# Reading a minibinder's interface with a UvrD-helicase domain

A phenylalanine sits on a loop amid the helices and strands of our target site, part of a UvrD-helicase domain-containing protein from Gammaproteobacteria. All structures and binding effects here are computed, not measured.

Target sequence: MTRVSRDDWVPQGVGGLEGRAWEALRETDSSILVTAGAGAGKTEFLAQKASYLLQTGICPAPKRILAISFKKDAAQNLAERVAKRCPRDQARRFDSITFDAFTKGLLDRFRPALPEPFNAPGTYQIVNPFRRDYDDFIERHGYHGVSAQQLERRLLLTDLPIDLSNGSEVHRALADYWHEQFFGGDEISLSFPMINRLVKLLLQENSNIR

Starting minibinder, 77 residues: DISEIFKSLSGPLAVKIFKLLLKIHEFLYNSSDSDILKNIKKISGKGKSVQIQILKDKDGKIENVFIYDFDIESFLN

Modelled complex:
């Protein structure tokens, strides 16, 4: 493995970085927040930062770099750029995944530790419901005071277990939706908002999860 | 590979990373740009190096977060 000193490192595969990007790239002692507009070369900056950390030994073997993106194409683009700029032995220590993939990995690893009824055995499938799927659910169950937007938002934000004590029609609809997705078919169906809530519940119930 | 990531991450560290990312994700869904920036600065804090890149789509949602894991435990305190 060939290391380059911090003073000798140059941007890989490009002509250079602007001064502010160069300064942010070399900052390794403090947490930094970098805000970039569309088309500002942000994916390339992250790839250069990863190359810097790996090639200078600031992130030495066997340590790894984890990059999390909220879109799959962004995660893939970043992985490809790092692989293009780094030798294979360095690039294999760079992980570029989506938040959804990270969360699914946590669920799959720790699923049996969920409280009942969420620890139900068997496989599950990942679904990505459209607005009309929520509309169809609402119509079938007669929740006339609930919109698809409300249900979708509550799936994102409402912690398990759902509090039914306040008489909320939205919470009743949400609880029925969870029940239908877990028990209403041959296989458990989970969207990523639901996976996020299950992982949050898991971590609340098991502070020692390793 | 995802399984390899979890072999090298401690359970408590994976928990801290998830909680940070979920808070960023939930906040950006429901908040203004200025509130988002304020909370990202609060979450990233001071201490060891953590890199957060913000890429917004046309709807103002964050697309990327860059985190590297040397000394990341002090980030989540």

Each round changes the parent, the best binder so far. The first parent has no reliably predicted binding position.

## The binder's strands and nearby positions

Round 1. Does Ile62Val leave predicted binding unchanged?

Result: Yes, about unchanged. Shortening this loop side chain leaves the placement uncertain, with no contacts to interpret. The parent stays.

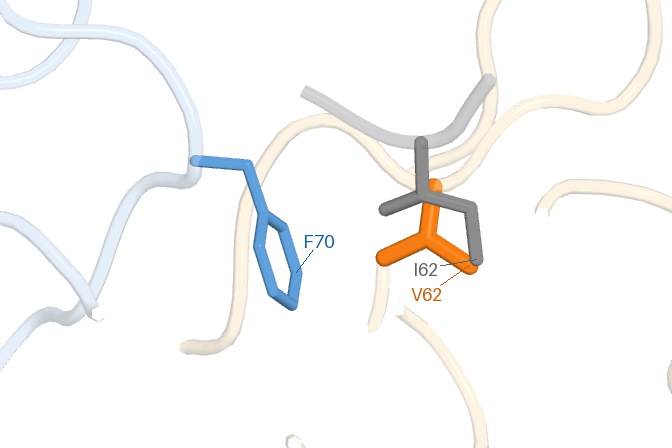
Ile62Val near target Phe70, with the old side chain gray, the new one orange and target residues blue. Only one of the repeated predictions is pictured each time, with dashes for its possible hydrogen bonds; the text counts only contacts that most of the models share.

Round 2. Before Ile54Leu and Asn64Arg go on an order sheet, are they predicted to hurt binding?

Result: No, they are essentially neutral. With an isomer in the first strand and a positive charge in the second, the binder still lacks a dependable pose. Neither is kept.

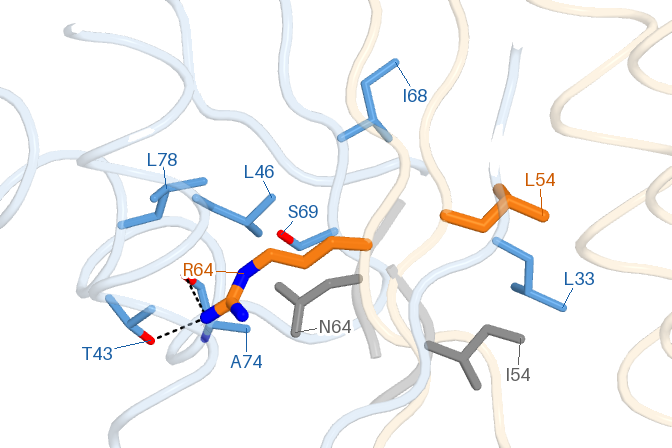
Ile54Leu and Asn64Arg with target Leu33, Leu46, Ala74 and Leu78.

Round 3. Do Asn64Phe and Asp69Gln leave predicted affinity intact?

Result: No, it increases greatly, giving a new parent. A credible pose appears, with binder Phe64 nestled against target Leu46, Ser69, Ala74 and Leu78. Binder Gln69 touches target Lys63 and pairs backbones with Arg64. That largely nonpolar patch plausibly suits phenylalanine better than asparagine or arginine, but both changes share the credit.

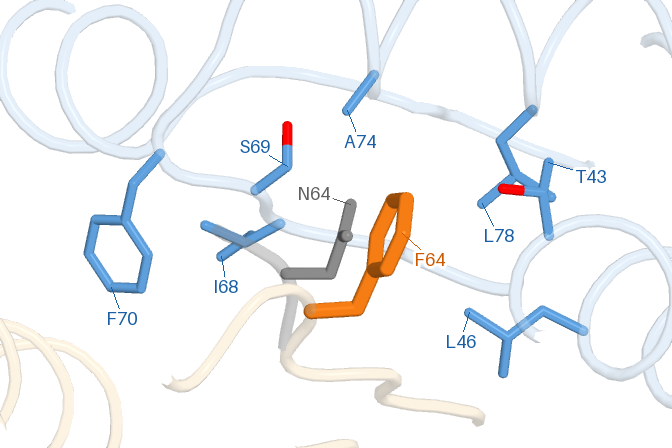
Asn64Phe with target Leu46, Ser69, Ala74 and Leu78.

Round 4. Would dropping Ile62Met from the panel mean missing a better binder?

Result: No, predicted binding declines sharply, so drop it. Binder Ile62 rests against target Phe70, whereas methionine leaves the whole pose uncertain. The loop may prefer a branched side chain to a flexible one.

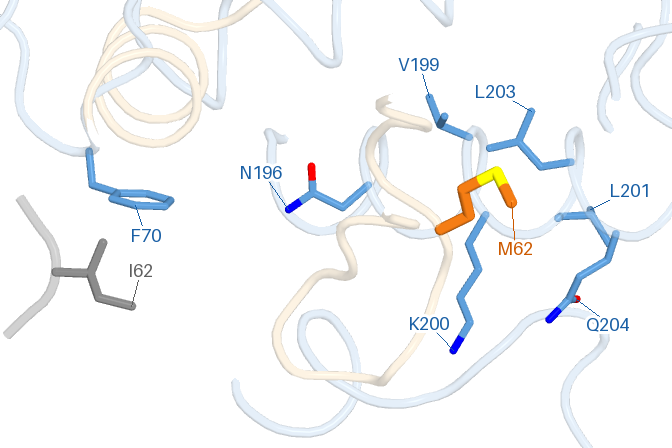
Ile62Met laid onto the parent's pose, with target Phe70, Val199 and Leu203.

Round 5. Does the Phe66Val, Phe75Tyr variant retain, exceed or fall short of the parent's predicted binding?

Result: It exceeds it and becomes the parent. Binder Phe66 spreads across target residues including Leu46, Lys49 and Leu53; valine meets just Leu46 and Ala67. Binder Tyr68 now reaches target Lys49, perhaps using the freed space. In the last helix, Tyr75 trades target Asp29 for Arg6 and Ile58. Either change could be responsible.

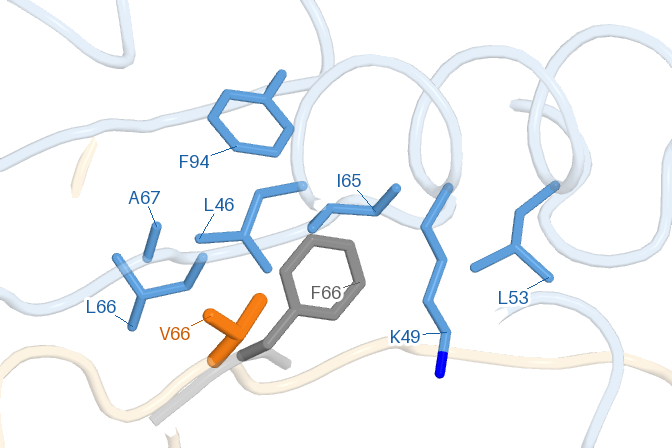
Phe66Val with target Leu46, Lys49, Leu53 and Ala67.

## The first strand and the helices

Round 6. Do Ile52Asn and Leu55Thr leave predicted binding unchanged?

Result: No, it goes far down, and the parent stays. Binder Ile52 only grazes target Ser31 and Ile32, while asparagine hydrogen-bonds to both. Binder Thr55 keeps target Lys42 and Leu46 but loses leucine's contact with Phe45. The new bonds apparently cannot repay the lost hydrophobic bulk.

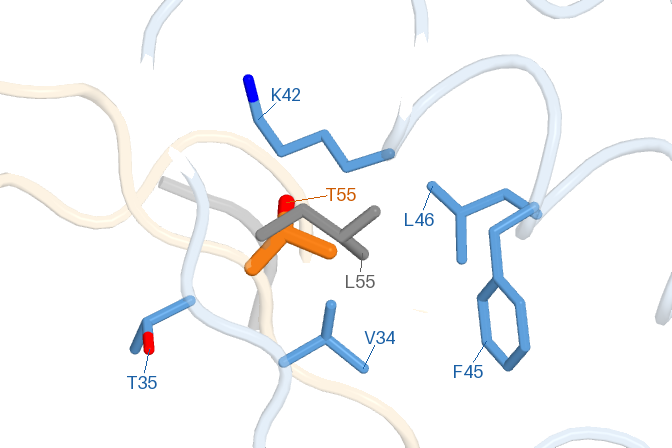
Leu55Thr with target Lys42, Phe45 and Leu46.

Round 7. Before you order Ser3Asp, is it predicted to hurt binding?

Result: No, it helps, and joins the parent. In the first helix, binder Ser3 merely touches target Arg109, while aspartate forms a salt bridge with it. Binder Phe6 also gains contact with that arginine. Charge pairing is the likely benefit.

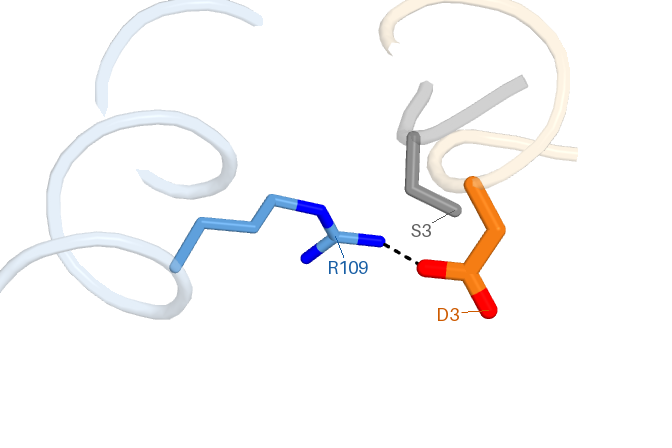
Ser3Asp beside target Arg109, with the old binder laid onto the new pose.

Round 8. Do Leu37Arg and Gln51Asn leave predicted affinity intact?

Result: No, it drops steeply, so both are discarded. In the third helix, binder Leu37 leans on target Ile32; arginine meets Leu33 instead. Binder Gln51 hydrogen-bonds to target Lys49 and the backbones of Glu27 and Ser30, but the shorter asparagine bonds only to Thr28's backbone. Lost reach or a charge on nonpolar surface could be responsible.

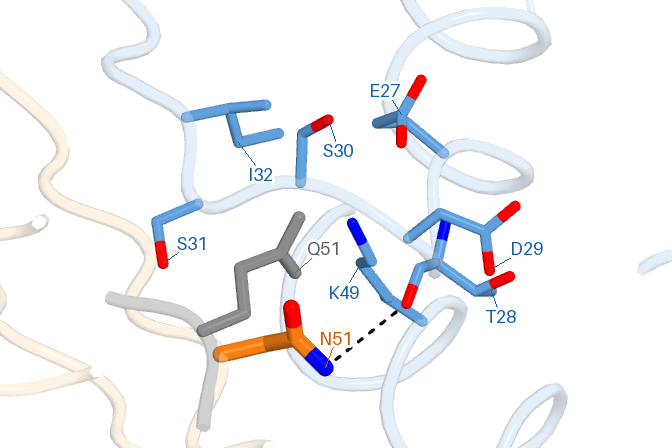
Gln51Asn with target Glu27, Thr28, Ser30 and Lys49.

Round 9. Would skipping Asp1Thr and Asp33Glu mean missing a better binder?

Result: No, predicted binding declines, and the parent stands. The binder's first residue barely reaches the target either way. Binder Asp33 touches target Leu33, but the longer glutamate finds no lasting partner. Binder Ile52 also loses its backbone bonds to target Ser31 and Ile32, suggesting a loosened strand.

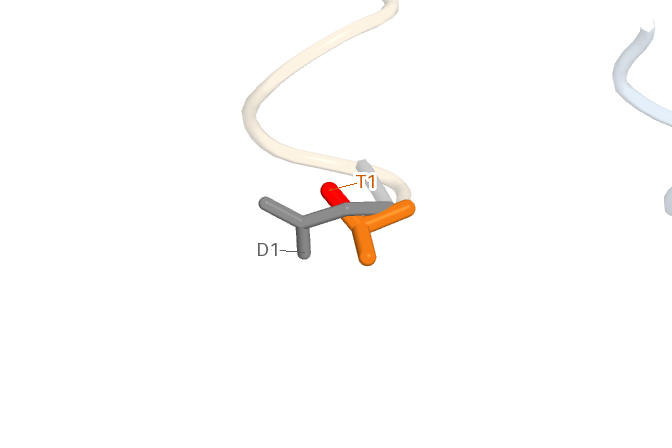
Asp1Thr, with no target residue close enough to draw.

## Both strands and the last helix

Round 10. Does the Phe64Val, Gln69Tyr variant retain, exceed or fall short of the parent's predicted binding?

Result: It falls far short and is set aside. Binder Val64 skims target Ile68 and Ser69, giving up phenylalanine's hold on Leu46, Ala74 and Leu78. Binder Tyr69 loses glutamine's backbone bond to target Arg64. Valine is probably too small, though either change may contribute.

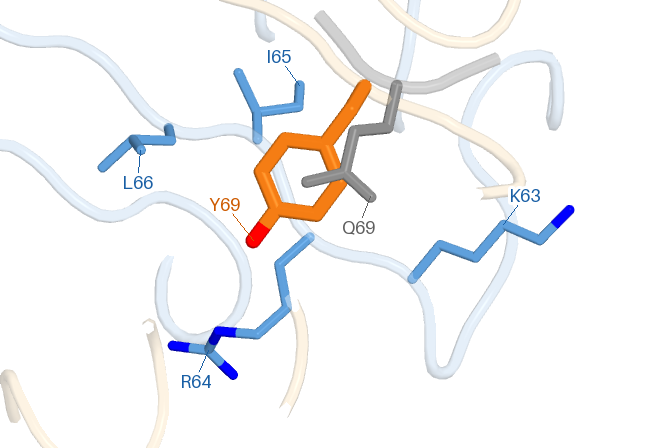
Gln69Tyr with target Lys63, Arg64, Ile65 and Leu66.

Round 11. Does Ser74Tyr leave predicted binding unchanged?

Result: No, it goes down, so serine stays. Binder Ser74 hydrogen-bonds through its backbone to target Arg3; tyrosine only brushes Thr28. Binder Tyr75 also loses its bond to target Arg6's backbone. The bulky ring may displace the last helix.

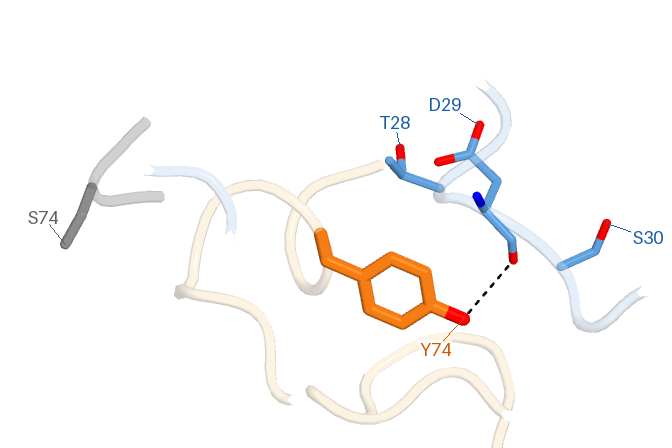
Ser74Tyr near target Thr28, Asp29 and Ser30, with the old binder laid onto the new pose.

Round 12. Before ordering Gln51Thr and Ile54Thr, should you expect them to hurt binding?

Result: Yes, predicted binding suffers badly, and neither is kept. Binder Thr51 loses glutamine's hydrogen bonds and scarcely meets target Ile32. Binder Thr54 loses isoleucine's backbone pairing with target Ile32 and Val34, and the pose shifts. Threonine has the same backbone groups, so the side chains presumably help position the strand.

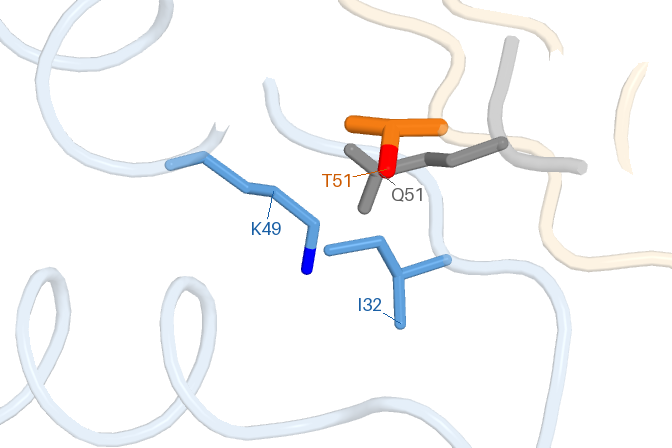
Gln51Thr with target Ile32 and Lys49, the old binder laid onto the new pose.

Round 13. Do Val66Ile and Ile67Val leave predicted affinity intact?

Result: No, it drops greatly, and the parent stays. Binder Ile66 meets target Leu46 and Ala67 just as valine does. Binder Val67 keeps the backbone bond to target Leu66 but loses isoleucine's packing there. These small local differences do not readily explain so large a fall.

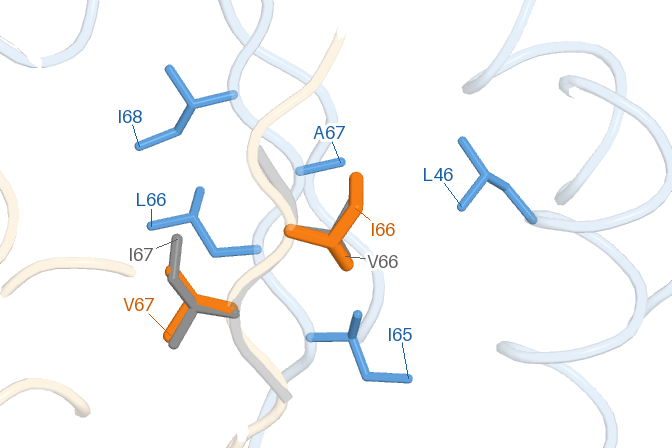
Val66Ile and Ile67Val with target Leu46, Leu66 and Ala67.

Round 14. Would leaving out Gln69Ile mean missing a better binder?

Result: No, predicted binding declines steeply, so leave it out. Binder Gln69 touches target Lys63 and pairs with Arg64's backbone; isoleucine pairs with Leu66 instead. Binder Phe64 also loses target Leu78. The strand pairing may have slipped.

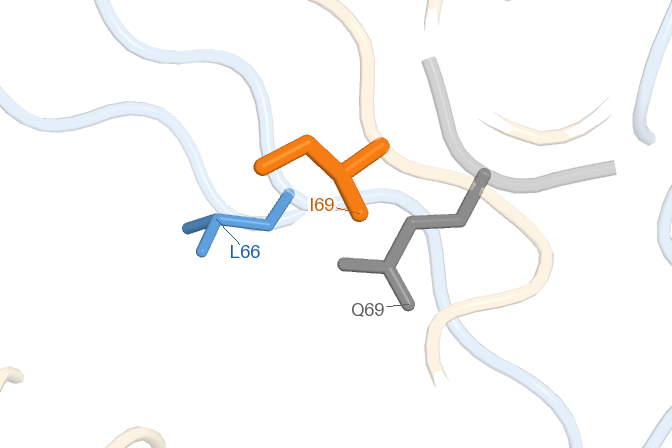
Gln69Ile near target Leu66, with the old binder laid onto the new pose.

## Helix and strand side chains

Round 15. Does the Ile2Val, Val66Ala variant retain, exceed or fall short of the parent's predicted binding?

Result: It falls short and is not kept. Binder Ile2 lightly touches target Ile97, Ala101 and Gly105, while valine settles against Gly105. Binder Ala66 only grazes target Leu46 and Ala67, where valine sits firmly. Alanine may underfill that space, though its effect is not isolated.

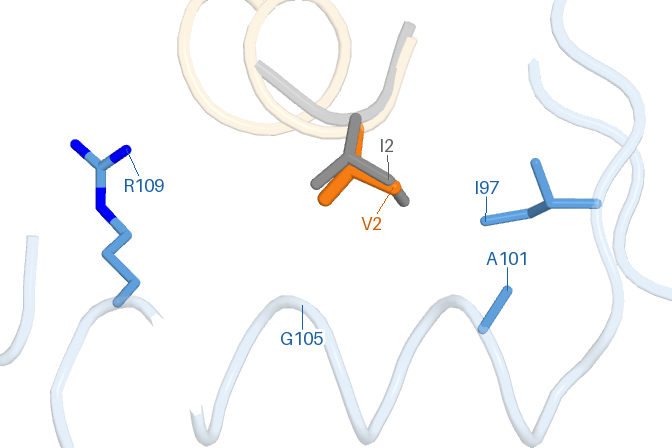
Ile2Val with target Ile97, Ala101, Gly105 and Arg109.

Round 16. Do Glu4Thr and Leu37Ser leave predicted binding unchanged?

Result: No, it goes far down, and the parent remains. Binder Thr4 contacts target Arg64 more firmly than glutamate does. Binder Ser37, however, gives up leucine's contact with target Ile32 and hardly reaches Leu33. As with arginine, lost nonpolar packing is a plausible cause.

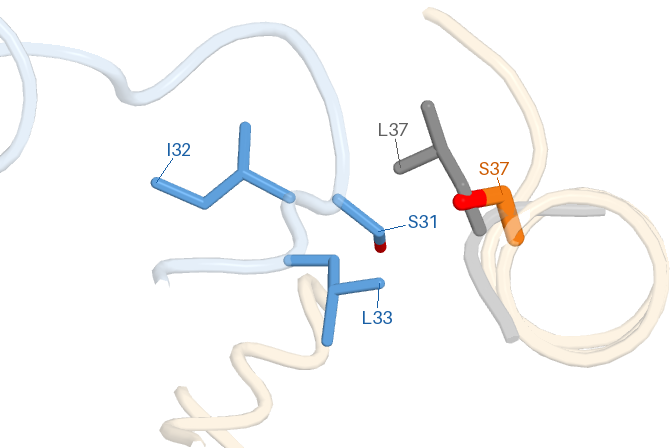
Leu37Ser with target Ser31, Ile32 and Leu33.

Round 17. Before Gln53Ile goes on the order sheet, is it predicted to hurt binding?

Result: Yes, binding suffers greatly, so glutamine stays. Binder Gln53 lies against target Ile32, Val34 and Phe45 while hydrogen-bonding to Lys49. Isoleucine touches Ile32, Leu46 and Lys49 but cannot make that bond. This spot appears to need both reach and a polar tip.

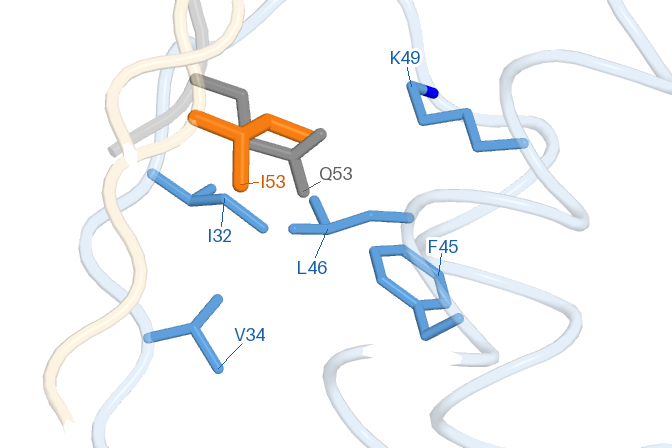
Gln53Ile with target Ile32, Val34, Phe45, Leu46 and Lys49.

## The whole interface

The best design comes from round 7 and carries Ser3Asp, Asn64Phe, Phe66Val, Asp69Gln and Phe75Tyr. Its predicted binding is far better than the start's, and its interface is confidently modelled.

Final sequence: DIDEIFKSLSGPLAVKIFKLLLKIHEFLYNSSDSDILKNIKKISGKGKSVQIQILKDKDGKIEFVVIYQFDIESYLN

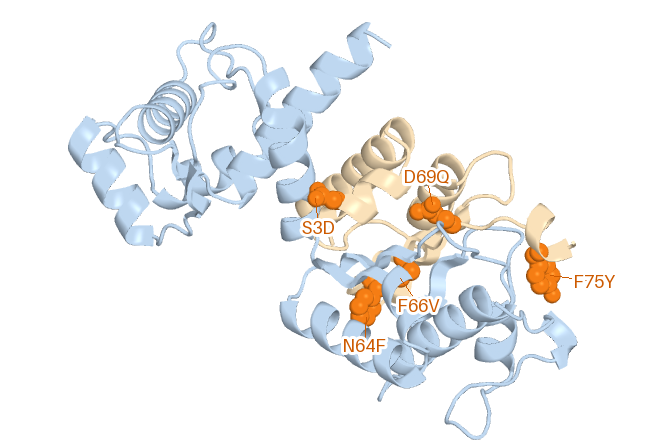
The final complex, target pale blue and binder pale orange, with side chains that differ from the start as orange spheres.

The predictions favor binder strands that pair with the target's backbone at Ile32 to Ala36 and Arg64 to Ile68. Single changes support binder Asp3 facing target Arg109, Gln53 reaching target Lys49, Gln69 beside target Lys63, a small Ser74, and isoleucine over methionine at 62.

Paired changes suggest, less firmly, an aromatic at binder position 64 against target Leu46 and Leu78, a mid-sized valine at 66 and tyrosine at 75. They also favor a long polar Gln51 and hydrophobic side chains at 37, 52, 54, 55 and 67. Binder Phe6, Phe18, Leu21 and Leu22 cover the surface around target Phe99 and Phe102, but go untested.

The predictions argue against making those hydrophobic residues polar, replacing the strand glutamines with shorter or nonpolar residues, and adding bulk at binder position 74.